Nanobody variants against the ethyl tert-butyl ether degradation protein EthD

Target, EthD from Pseudomonadota: MFKIMIFARRKAGLSREELMSIYEEEHIALTNDLVAQEKLPPMVDYRRNYIDHDSAMNVGAIDFDVVTEVWFEDQAGFEANRRGLSDPQVAQLVGEDMAKFLDLTDIRYVVVDERRGGGEAP

Starting nanobody, numbered sequentially along the chain: EVQLVESGGGLVQPGGSLRLSCAASGFTFSPFFMSWVRQAPGKGLEWIGRISLDGNTKYNPSLQSLVTISRDNSKNTLYLQMNSLRAEDTATYYCAREAPIYGEFAYWGQGTTVTVSS

In silico complex, binder last:
Amino acid sequence: MFKIMIFARRKAGLSREELMSIYEEEHIALTNDLVAQEKLPPMVDYRRNYIDHDSAMNVGAIDFDVVTEVWFEDQAGFEANRRGLSDPQVAQLVGEDMAKFLDLTDIRYVVVDERRGGGEAP
Amino acid sequence: EVQLVESGGGLVQPGGSLRLSCAASGFTFSPFFMSWVRQAPGKGLEWIGRISLDGNTKYNPSLQSLVTISRDNSKNTLYLQMNSLRAEDTATYYCAREAPIYGEFAYWGQGTTVTVSS
């Protein structure tokens, strides 16, 4: 299992509800369509975690609005996703869609070593 | 139909300056990070720098004192200003559109050649 986490801020002027609506309805539909057309490889899992800023305690400002988690079967699956997003047509569709709801100047991603309850690798 | 066309290359003397242009067509230019890269004869690609959709720049540290990247979203045009050129800056210069999230180069121009020679 190979996992990344993507950290993003919503586009300036959007509410949290608008961010969630566009991401869940439009962007997920686009992603599913690209997978169905075999323009992107399938992901093992794909989760969006929208930050509830009102729940934060004893911290400074949290500088992101959503953490997206993506699982691939292995590193080769991750590299296939990178290559798919580098295709000119795919990159155009995805980039234009992301511009509707994310601050594209502040997208960050990391590879993570995930551990489950008993300290097991997934 | 997606096109990136570089122009402004040519022969320049050492110590000279040159401004390259990259005209984009067939796509919405404004949401994309754009990069300049170059390839000297017989060498691999060298990244020069990138410019975000809102104009913020990041440069290759070895080149940052010699180059300035700018964009004009109303004209769908990317620019590279180069100063104090040296013979080692002889290369073909390409503009590239960056892929979302990972920053891979998703589309390339055909390049414009800069020759720095006395």
């Amino acid at each position: 299992m190979f996992k990344i986490m993507i950290f993003a801020r919503r586009k300036a002027g959007l509410s949290r509800e608008e961010l969630m609506s566009i991401y869940e309805e439009e962007h997920i539909a686009l992603t599913n369509d690209l997978v169905a057309q075999e323009k992107l490889p399938p992901m093992v899992d794909y989760r969006r975690n929208y930050i509830d800023h009102d729940s934060a305690m004893n911290v400074g400002a949290i500088d992101f609005d959503v953490v997206t988690e993506v699982w691939f079967e292995d590193q080769a699956g991750f590299e296939a996703n990178r290559r798919g997003l580098s295709d000119p047509q795919v990159a155009q569709l995805v980039g234009e869609d992301m511009a509707k709801f994310l601050d594209l100047t502040d997208i960050r991603y990391v590879v993570v070593d995930e551990r489950r309850g008993g300290g097991e690798a997934p | 139909e997606v096109q990136l066309v570089e122009s402004g290359g040519g022969l320049v003397q050492p110590g000279g300056s040159l401004r390259l242009s990259c005209a984009a067509s067939g796509f919405t230019f404004s949401p994309f990070f754009m990069s300049w890269v170059r390839q000297a004869p017989g060498k691999g690609l060298e990244w020069i720098g990138r410019i975000s959709l809102d104009g913020n720049t990041k440069y290759n540290p070895s080149l940052q004192s010699l180059v300035t990247i700018s964009r004009d979203n109303s004209k769908n045009t990317l620019y590279l200003q180069m100063n104090s050129l040296r013979a080692e800056d002889t290369a073909t210069y390409y503009c590239a559109r960056e892929a979302p999230i990972y920053g891979e180069f998703a589309y390339w121009g055909q390049g414009t050649t800069v020759t720095v020679s006395s």

All structures and effects on binding described here were computational predictions, and none was measured.

1. The first trial mutated aspartate 54 to leucine in CDR2 of the binder, where the aspartate only grazed target Thr105. The mutation was predicted to be harmful, and the starting design remained the incumbent. The variant could not be placed reliably on the target, and so marginal a contact did not explain why.

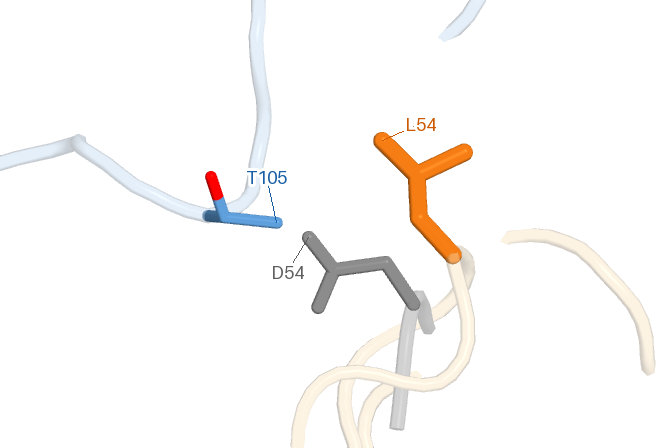
Aspartate 54 to leucine near target Thr105, with the old side chain gray, the new one orange and the target blue. Each close-up shows one of several predicted models, with close polar atoms joined by dashes; the text follows the consensus of the predictions, so the two can differ.

2. Phenylalanine 27 to histidine in CDR1 was paired with tyrosine 102 to valine in CDR3. Phe27 had touched target Gln92, while Tyr102 had lain against target Ile4, Phe78, Asn81, Arg82, Leu85 and Tyr109 and hydrogen-bonded to Asn81. The pair was predicted to be harmful. No dependable complex emerged. Valine was probably too short to fill the tyrosine's site and lacked its hydroxyl, but neither mutation was tested alone.

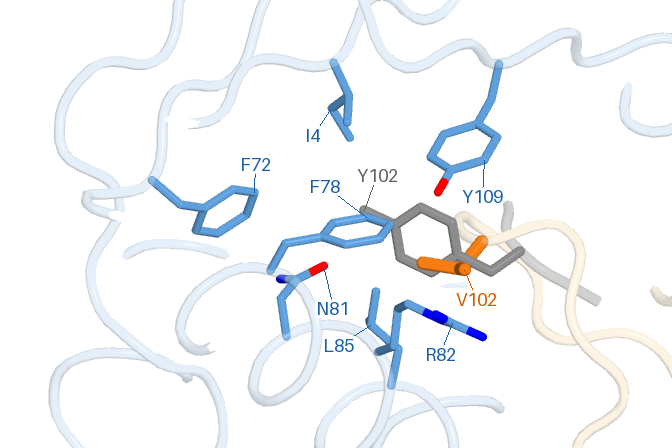
Tyrosine 102 to valine among target Ile4, Phe78, Asn81, Arg82, Leu85 and Tyr109.

3. Isoleucine 101 to arginine altered a CDR3 residue that rested on target Ile6 and Met98. The prediction was that it would be harmful, and the binding geometry became uncertain. These nonpolar neighbours probably offered nothing to offset the cost of burying a charge.

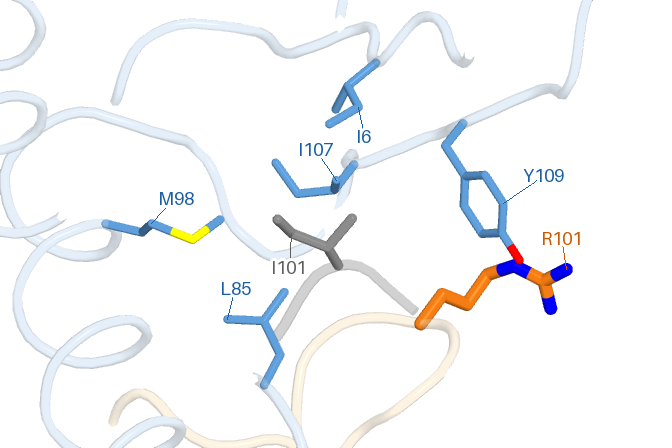
Isoleucine 101 to arginine, overlaid on the earlier design's pose, with target Ile6, Leu85, Met98, Ile107 and Tyr109.

4. Isoleucine 101 to tyrosine and tyrosine 102 to valine together changed the residues that touched target Ile6 and Met98 and the site around target Phe78. This combination was predicted to be harmful and gave no well-defined complex. The aliphatic and aromatic side chains apparently could not trade places.

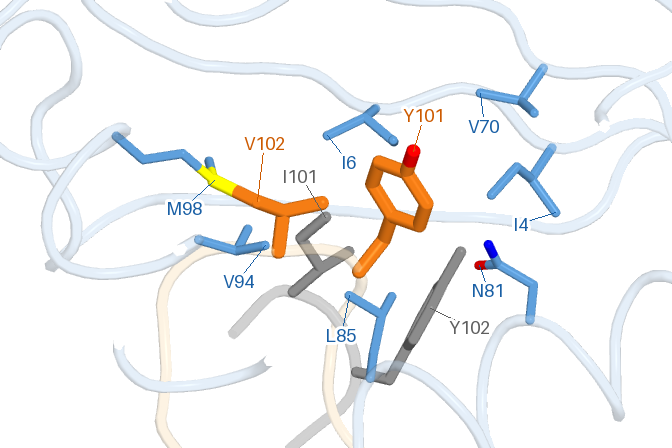
Isoleucine 101 to tyrosine and tyrosine 102 to valine, with target Ile4, Ile6, Asn81, Leu85 and Met98.

5. Proline 31 to isoleucine in CDR1 accompanied glutamate 104 to aspartate in CDR3. Pro31 had only brushed target Gly95, Glu96, Ala99 and Leu104, and Glu104 had formed a salt bridge with target Arg82. Predicted to be very helpful, the pair entered the incumbent. Ile31 packed against target Glu96 and Ala99, and Asp104 kept the salt bridge while also packing against Arg82, although binder Thr28 lost its packing on Glu96. A closer fit at either position could have accounted for the gain.

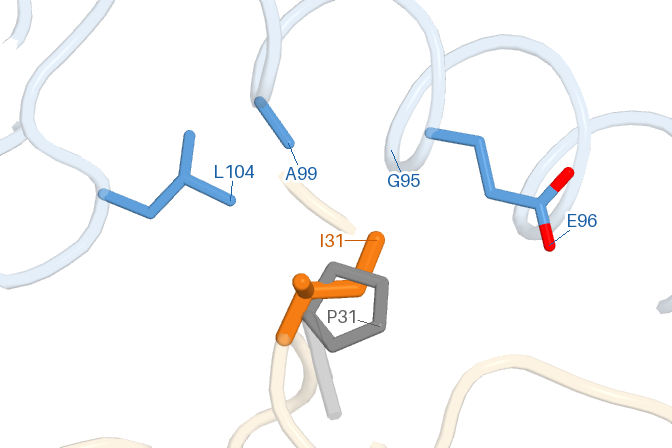
Proline 31 to isoleucine beside target Gly95, Glu96, Ala99 and Leu104.

6. Leucine 53 to tyrosine changed a CDR2 residue lying on the target loop at Leu104 and Thr105. It was predicted to be very harmful. Tyr53 touched the same two residues, but binder Asp54 lost contact with Thr105 and binder Phe33 gained one with Leu104. The larger ring may have disturbed how its neighbours met the loop.

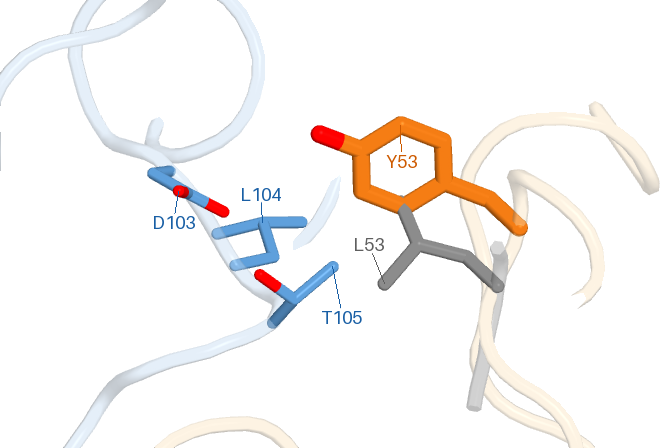
Leucine 53 to tyrosine beside target Asp103, Leu104 and Thr105.

7. Phenylalanine 32 to tyrosine added a hydroxyl to a CDR1 ring that sat on target Gln92 and Gly95. The addition was predicted to be very harmful, leaving no reliable binding mode. Glycine lets a ring approach a helix closely, so there may have been no room for the hydroxyl.

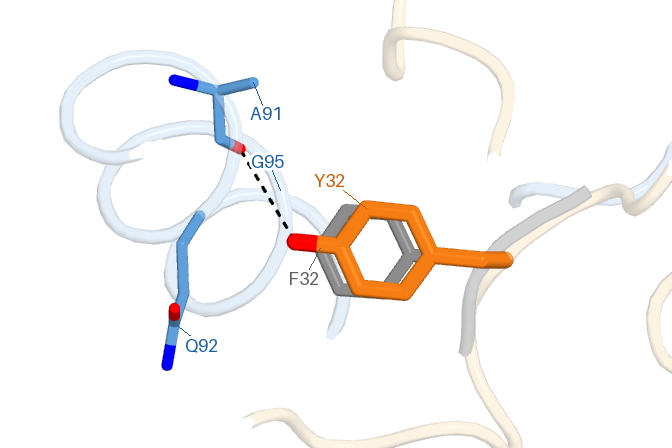
Phenylalanine 32 to tyrosine with target Ala91, Gln92 and Gly95.

8. Phenylalanine 33 to isoleucine replaced the adjacent ring, which touched target Thr105. The prediction marked it as very harmful. Ile33 met target Leu104 instead, binder Asp54 left Thr105, and binder Arg97 lost its hydrogen bond to the backbone of target Pro88. These scattered changes suggested that the ring helped seat the binder as a whole.

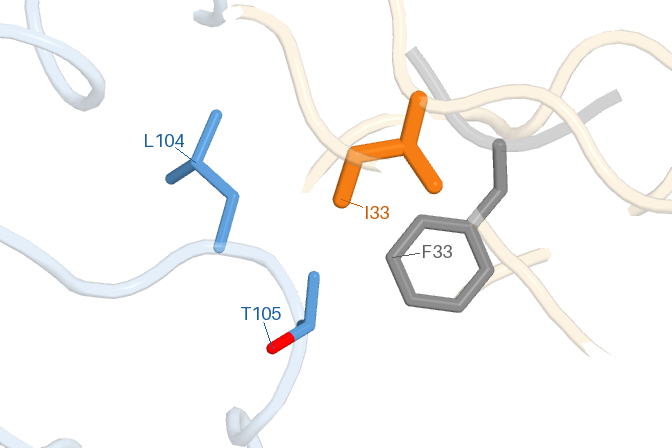
Phenylalanine 33 to isoleucine with target Leu104 and Thr105.

9. Lysine 58 to aspartate reversed a charge at a CDR2 position with no persistent target contact. It was predicted to be harmless but brought no gain, so the incumbent kept lysine. Asp58 also stayed clear of the target, which probably explained the tolerance.

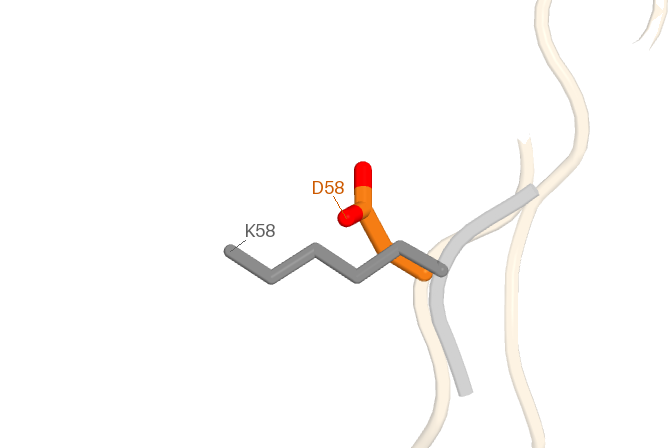
Lysine 58 to aspartate, with no target residue near enough to show.

10. Leucine 53 to asparagine was combined with proline 100 to histidine in CDR3. Leu53 had covered target Leu104 and Thr105, and Pro100 had contacted target Ala91, Val94, Gly95 and Met98. Together they were predicted to be very harmful. Asn53 scarcely reached the loop, His100 retained only Gly95 and Met98, and several CDR1 contacts shifted. Lost nonpolar packing at either position was a plausible cause.

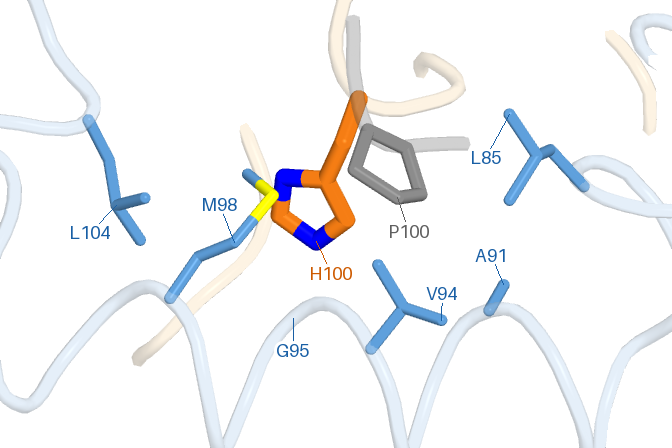
Proline 100 to histidine among target Ala91, Val94, Gly95 and Met98.

11. Phenylalanine 105 to isoleucine changed a CDR3 residue that made no lasting contact with the target. The mutation was predicted to be helpful and was carried forward. Ile105 made no lasting contact either, and binder Phe32 lost its packing on target Gln92, so the contacts did not explain the gain.

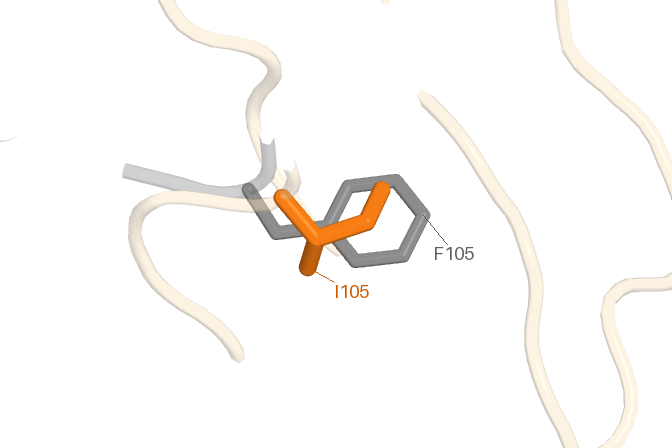
Phenylalanine 105 to isoleucine, with no target residue close enough to draw.

12. Proline 100 to tryptophan enlarged a residue that, in the new incumbent, fitted against target Ala91, Val94 and Gly95. This was predicted to be very harmful. Trp100 touched target Gly95, Met98 and Leu104, while binder Ile101 exchanged target Ile6 and Met98 for Leu85 and Tyr109. The bulky indole appeared to push its neighbour out of place.

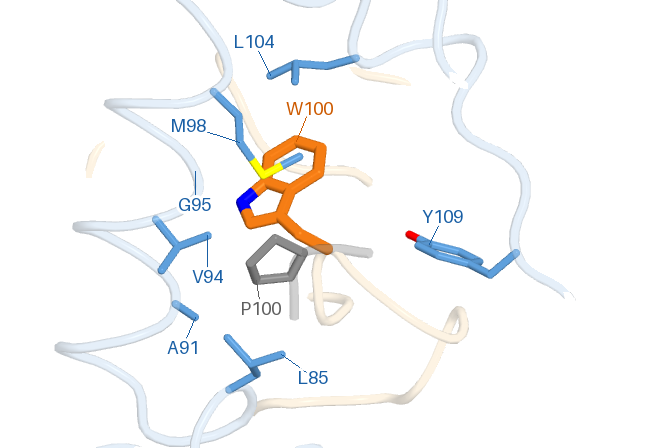
Proline 100 to tryptophan among target Ala91, Val94, Gly95, Met98 and Leu104.

13. Alanine 99 to glycine removed a methyl group in the binder's CDR3 that lightly touched target Leu85 and Ser86. Its removal was predicted to be harmful. Gly99 held no consistent contact and may also have made the loop more flexible.

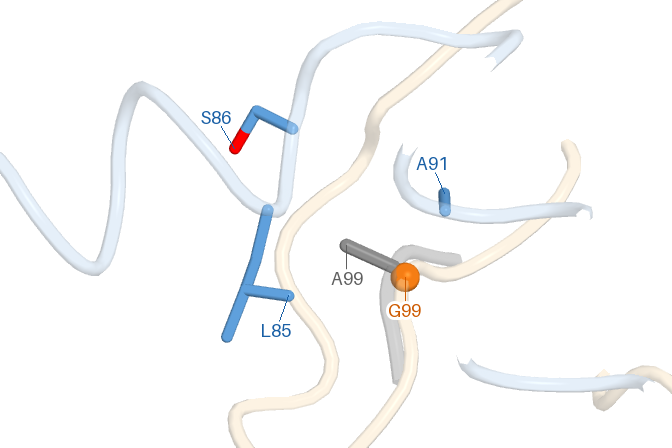
Alanine 99 to glycine near target Leu85, Ser86 and Ala91.

14. Aspartate 104 to leucine replaced the binder's salt-bridge partner for target Arg82. The replacement was predicted to be very harmful. Leucine lay against Arg82 but could not pair with its charge, the likeliest reason for the decline. Binder Tyr102 gained backbone hydrogen bonds to target Arg82 and Tyr109 but left Ile4, and binder Ile101 left target Met98.

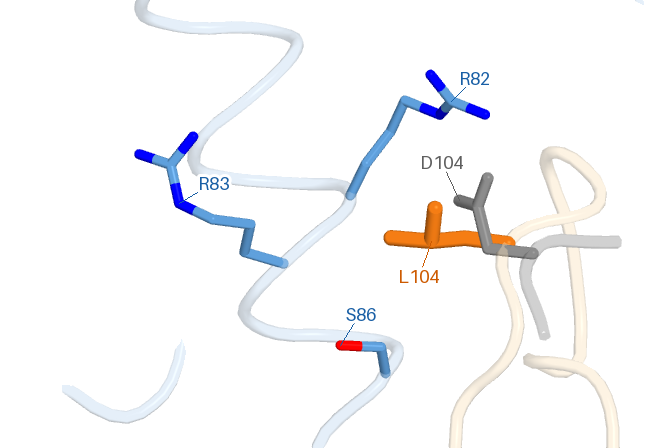
Aspartate 104 to leucine beside target Arg82, Arg83 and Ser86.

15. Alanine 99 to tryptophan put a large ring where the binder had just skimmed target Leu85 and Ser86. It was predicted to be very harmful, and no trustworthy complex resulted. Taken with the glycine variant, this suggested a space suited to a small side chain.

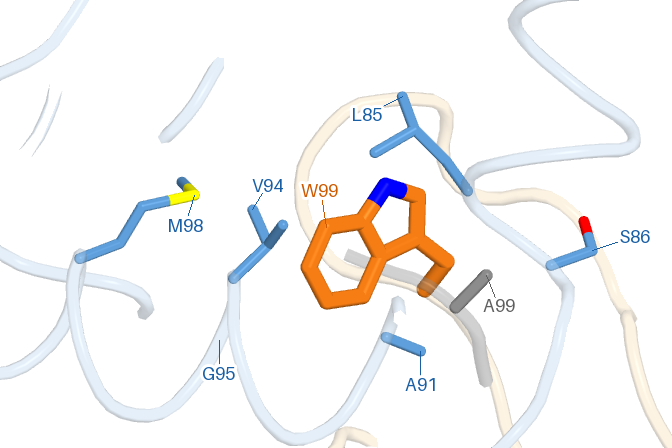
Alanine 99 to tryptophan with target Leu85, Ser86, Ala91 and Val94.

16. Isoleucine 101 to leucine moved the branch point of the side chain touching target Ile6 and Met98. The change was predicted to be harmless, roughly matching the incumbent without replacing it. Leu101 kept Ile6 and met target Leu85 in place of Met98. Unlike arginine or tyrosine, leucine preserved the size and aliphatic character that this site seemed to prefer.

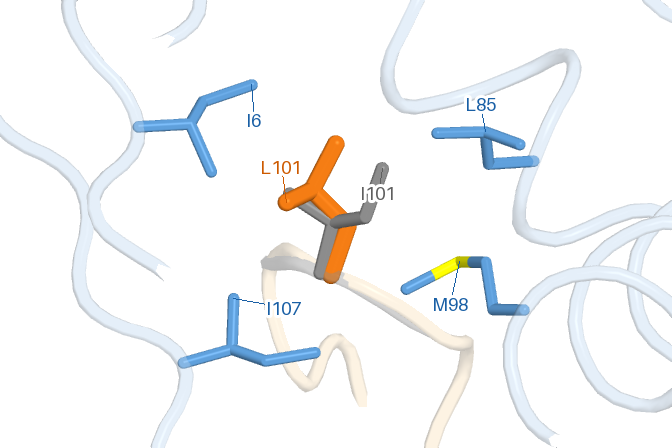
Isoleucine 101 to leucine among target Ile6, Leu85, Met98 and Ile107.

17. Isoleucine 31 to phenylalanine was tested with leucine 53 to isoleucine. Ile31 had contacted target Glu96 and Ala99, and Leu53 target Leu104 and Thr105. The double mutation was predicted to be harmful. Both new residues kept those partners, and binder Gly26 and Phe32 gained contacts at target Gln92, so the contacts offered no clear cause and implicated neither mutation in particular.

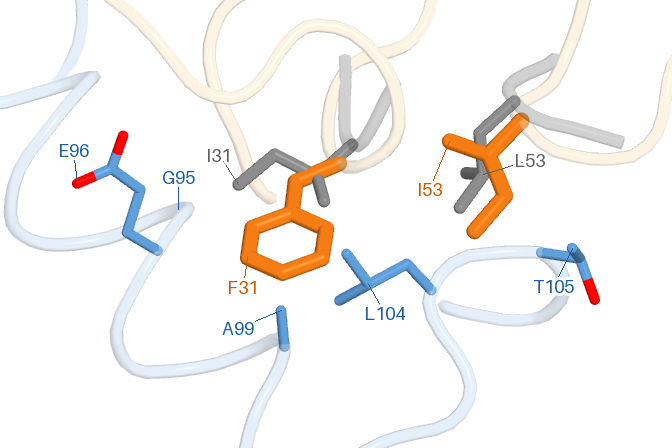
Isoleucine 31 to phenylalanine and leucine 53 to isoleucine, with target Glu96, Ala99, Leu104 and Thr105.

18. Proline 100 to methionine placed a flexible chain where the ring met target Ala91, Val94 and Gly95. A harmful effect was predicted. Met100 retained only Gly95. Like histidine and tryptophan, it gave up Ala91 and Val94, suggesting that proline's compact shape, and perhaps its rigidity, suited this helix face.

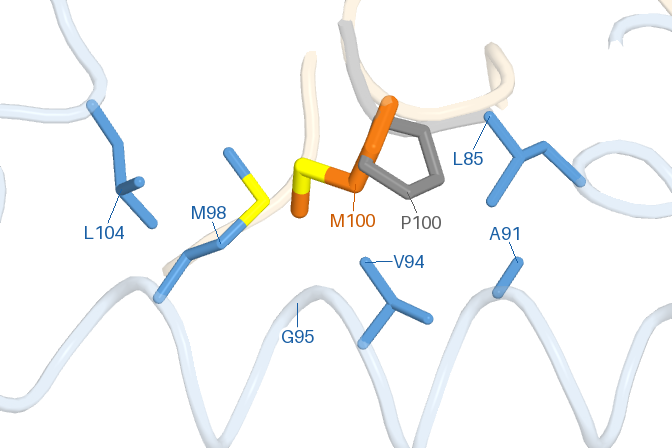
Proline 100 to methionine among target Ala91, Val94, Gly95 and Met98.

19. Arginine 97 to glutamine changed the CDR3 residue that hydrogen-bonded to the backbone of target Pro88. The mutation was predicted to be helpful, and the variant became the incumbent. Gln97 had no stable target contact, but binder Thr28 gained backbone and side-chain hydrogen bonds to target Gln92, and binder Ile31 reached target Gly95. The shorter, neutral residue may have let CDR1 settle closer to the helix.

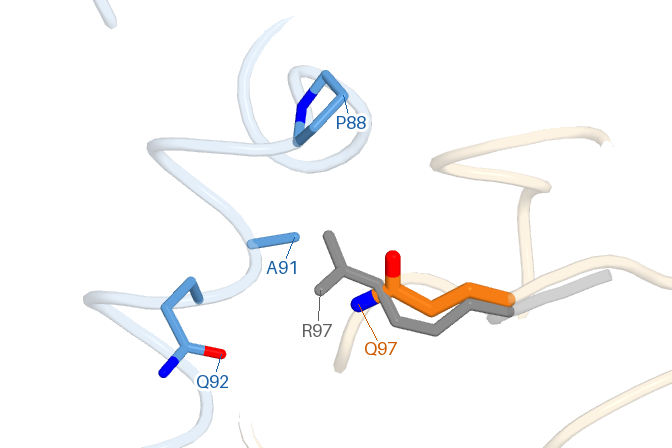
Arginine 97 to glutamine near target Pro88, Ala91 and Gln92.

The best design overall carried proline 31 to isoleucine, arginine 97 to glutamine, glutamate 104 to aspartate and phenylalanine 105 to isoleucine. Its interface was modelled with confidence, and it was predicted to be a far better binder than the start.

Final sequence: EVQLVESGGGLVQPGGSLRLSCAASGFTFSIFFMSWVRQAPGKGLEWIGRISLDGNTKYNPSLQSLVTISRDNSKNTLYLQMNSLRAEDTATYYCAQEAPIYGDIAYWGQGTTVTVSS

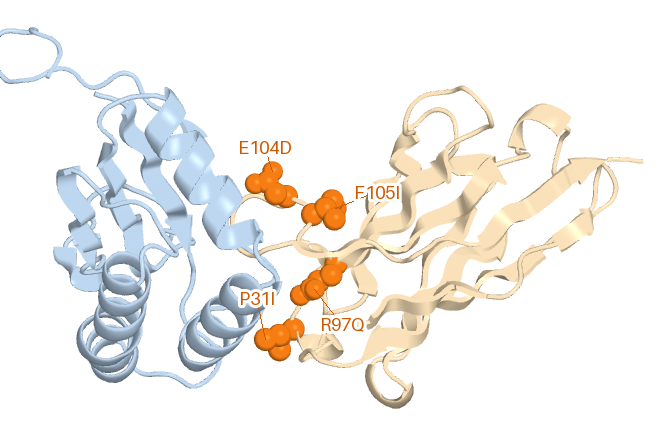
The final complex, with the target pale blue, the binder pale orange and side chains differing from the start as orange spheres.

The predictions favored a binder built around a closely fitted CDR3. This meant a small Ala99, a compact Pro100 against target Ala91 and Val94, and isoleucine or leucine at 101 against target Ile6. Binder Tyr102 filled the site lined by target Ile4, Phe78, Leu85 and Tyr109 and hydrogen-bonded to Asn81, although it was never mutated alone. An acidic residue at 104 paired with target Arg82.

Around that core, the favored binder laid Ile31 and Phe32 along the target helix near Gly95, hydrogen-bonded through Thr28 to target Gln92 and Glu96, and met the target loop around Thr105 with Phe33, Leu53 and Asp54. Glutamine at 97 and isoleucine at 105 were preferred despite making no sustained target contact. The predictions disfavored a positive charge at binder position 101, loss of the charge at 104, glycine or tryptophan at 99, larger residues at 100, tyrosine at 32 or 53, isoleucine at 33 and leucine at 54.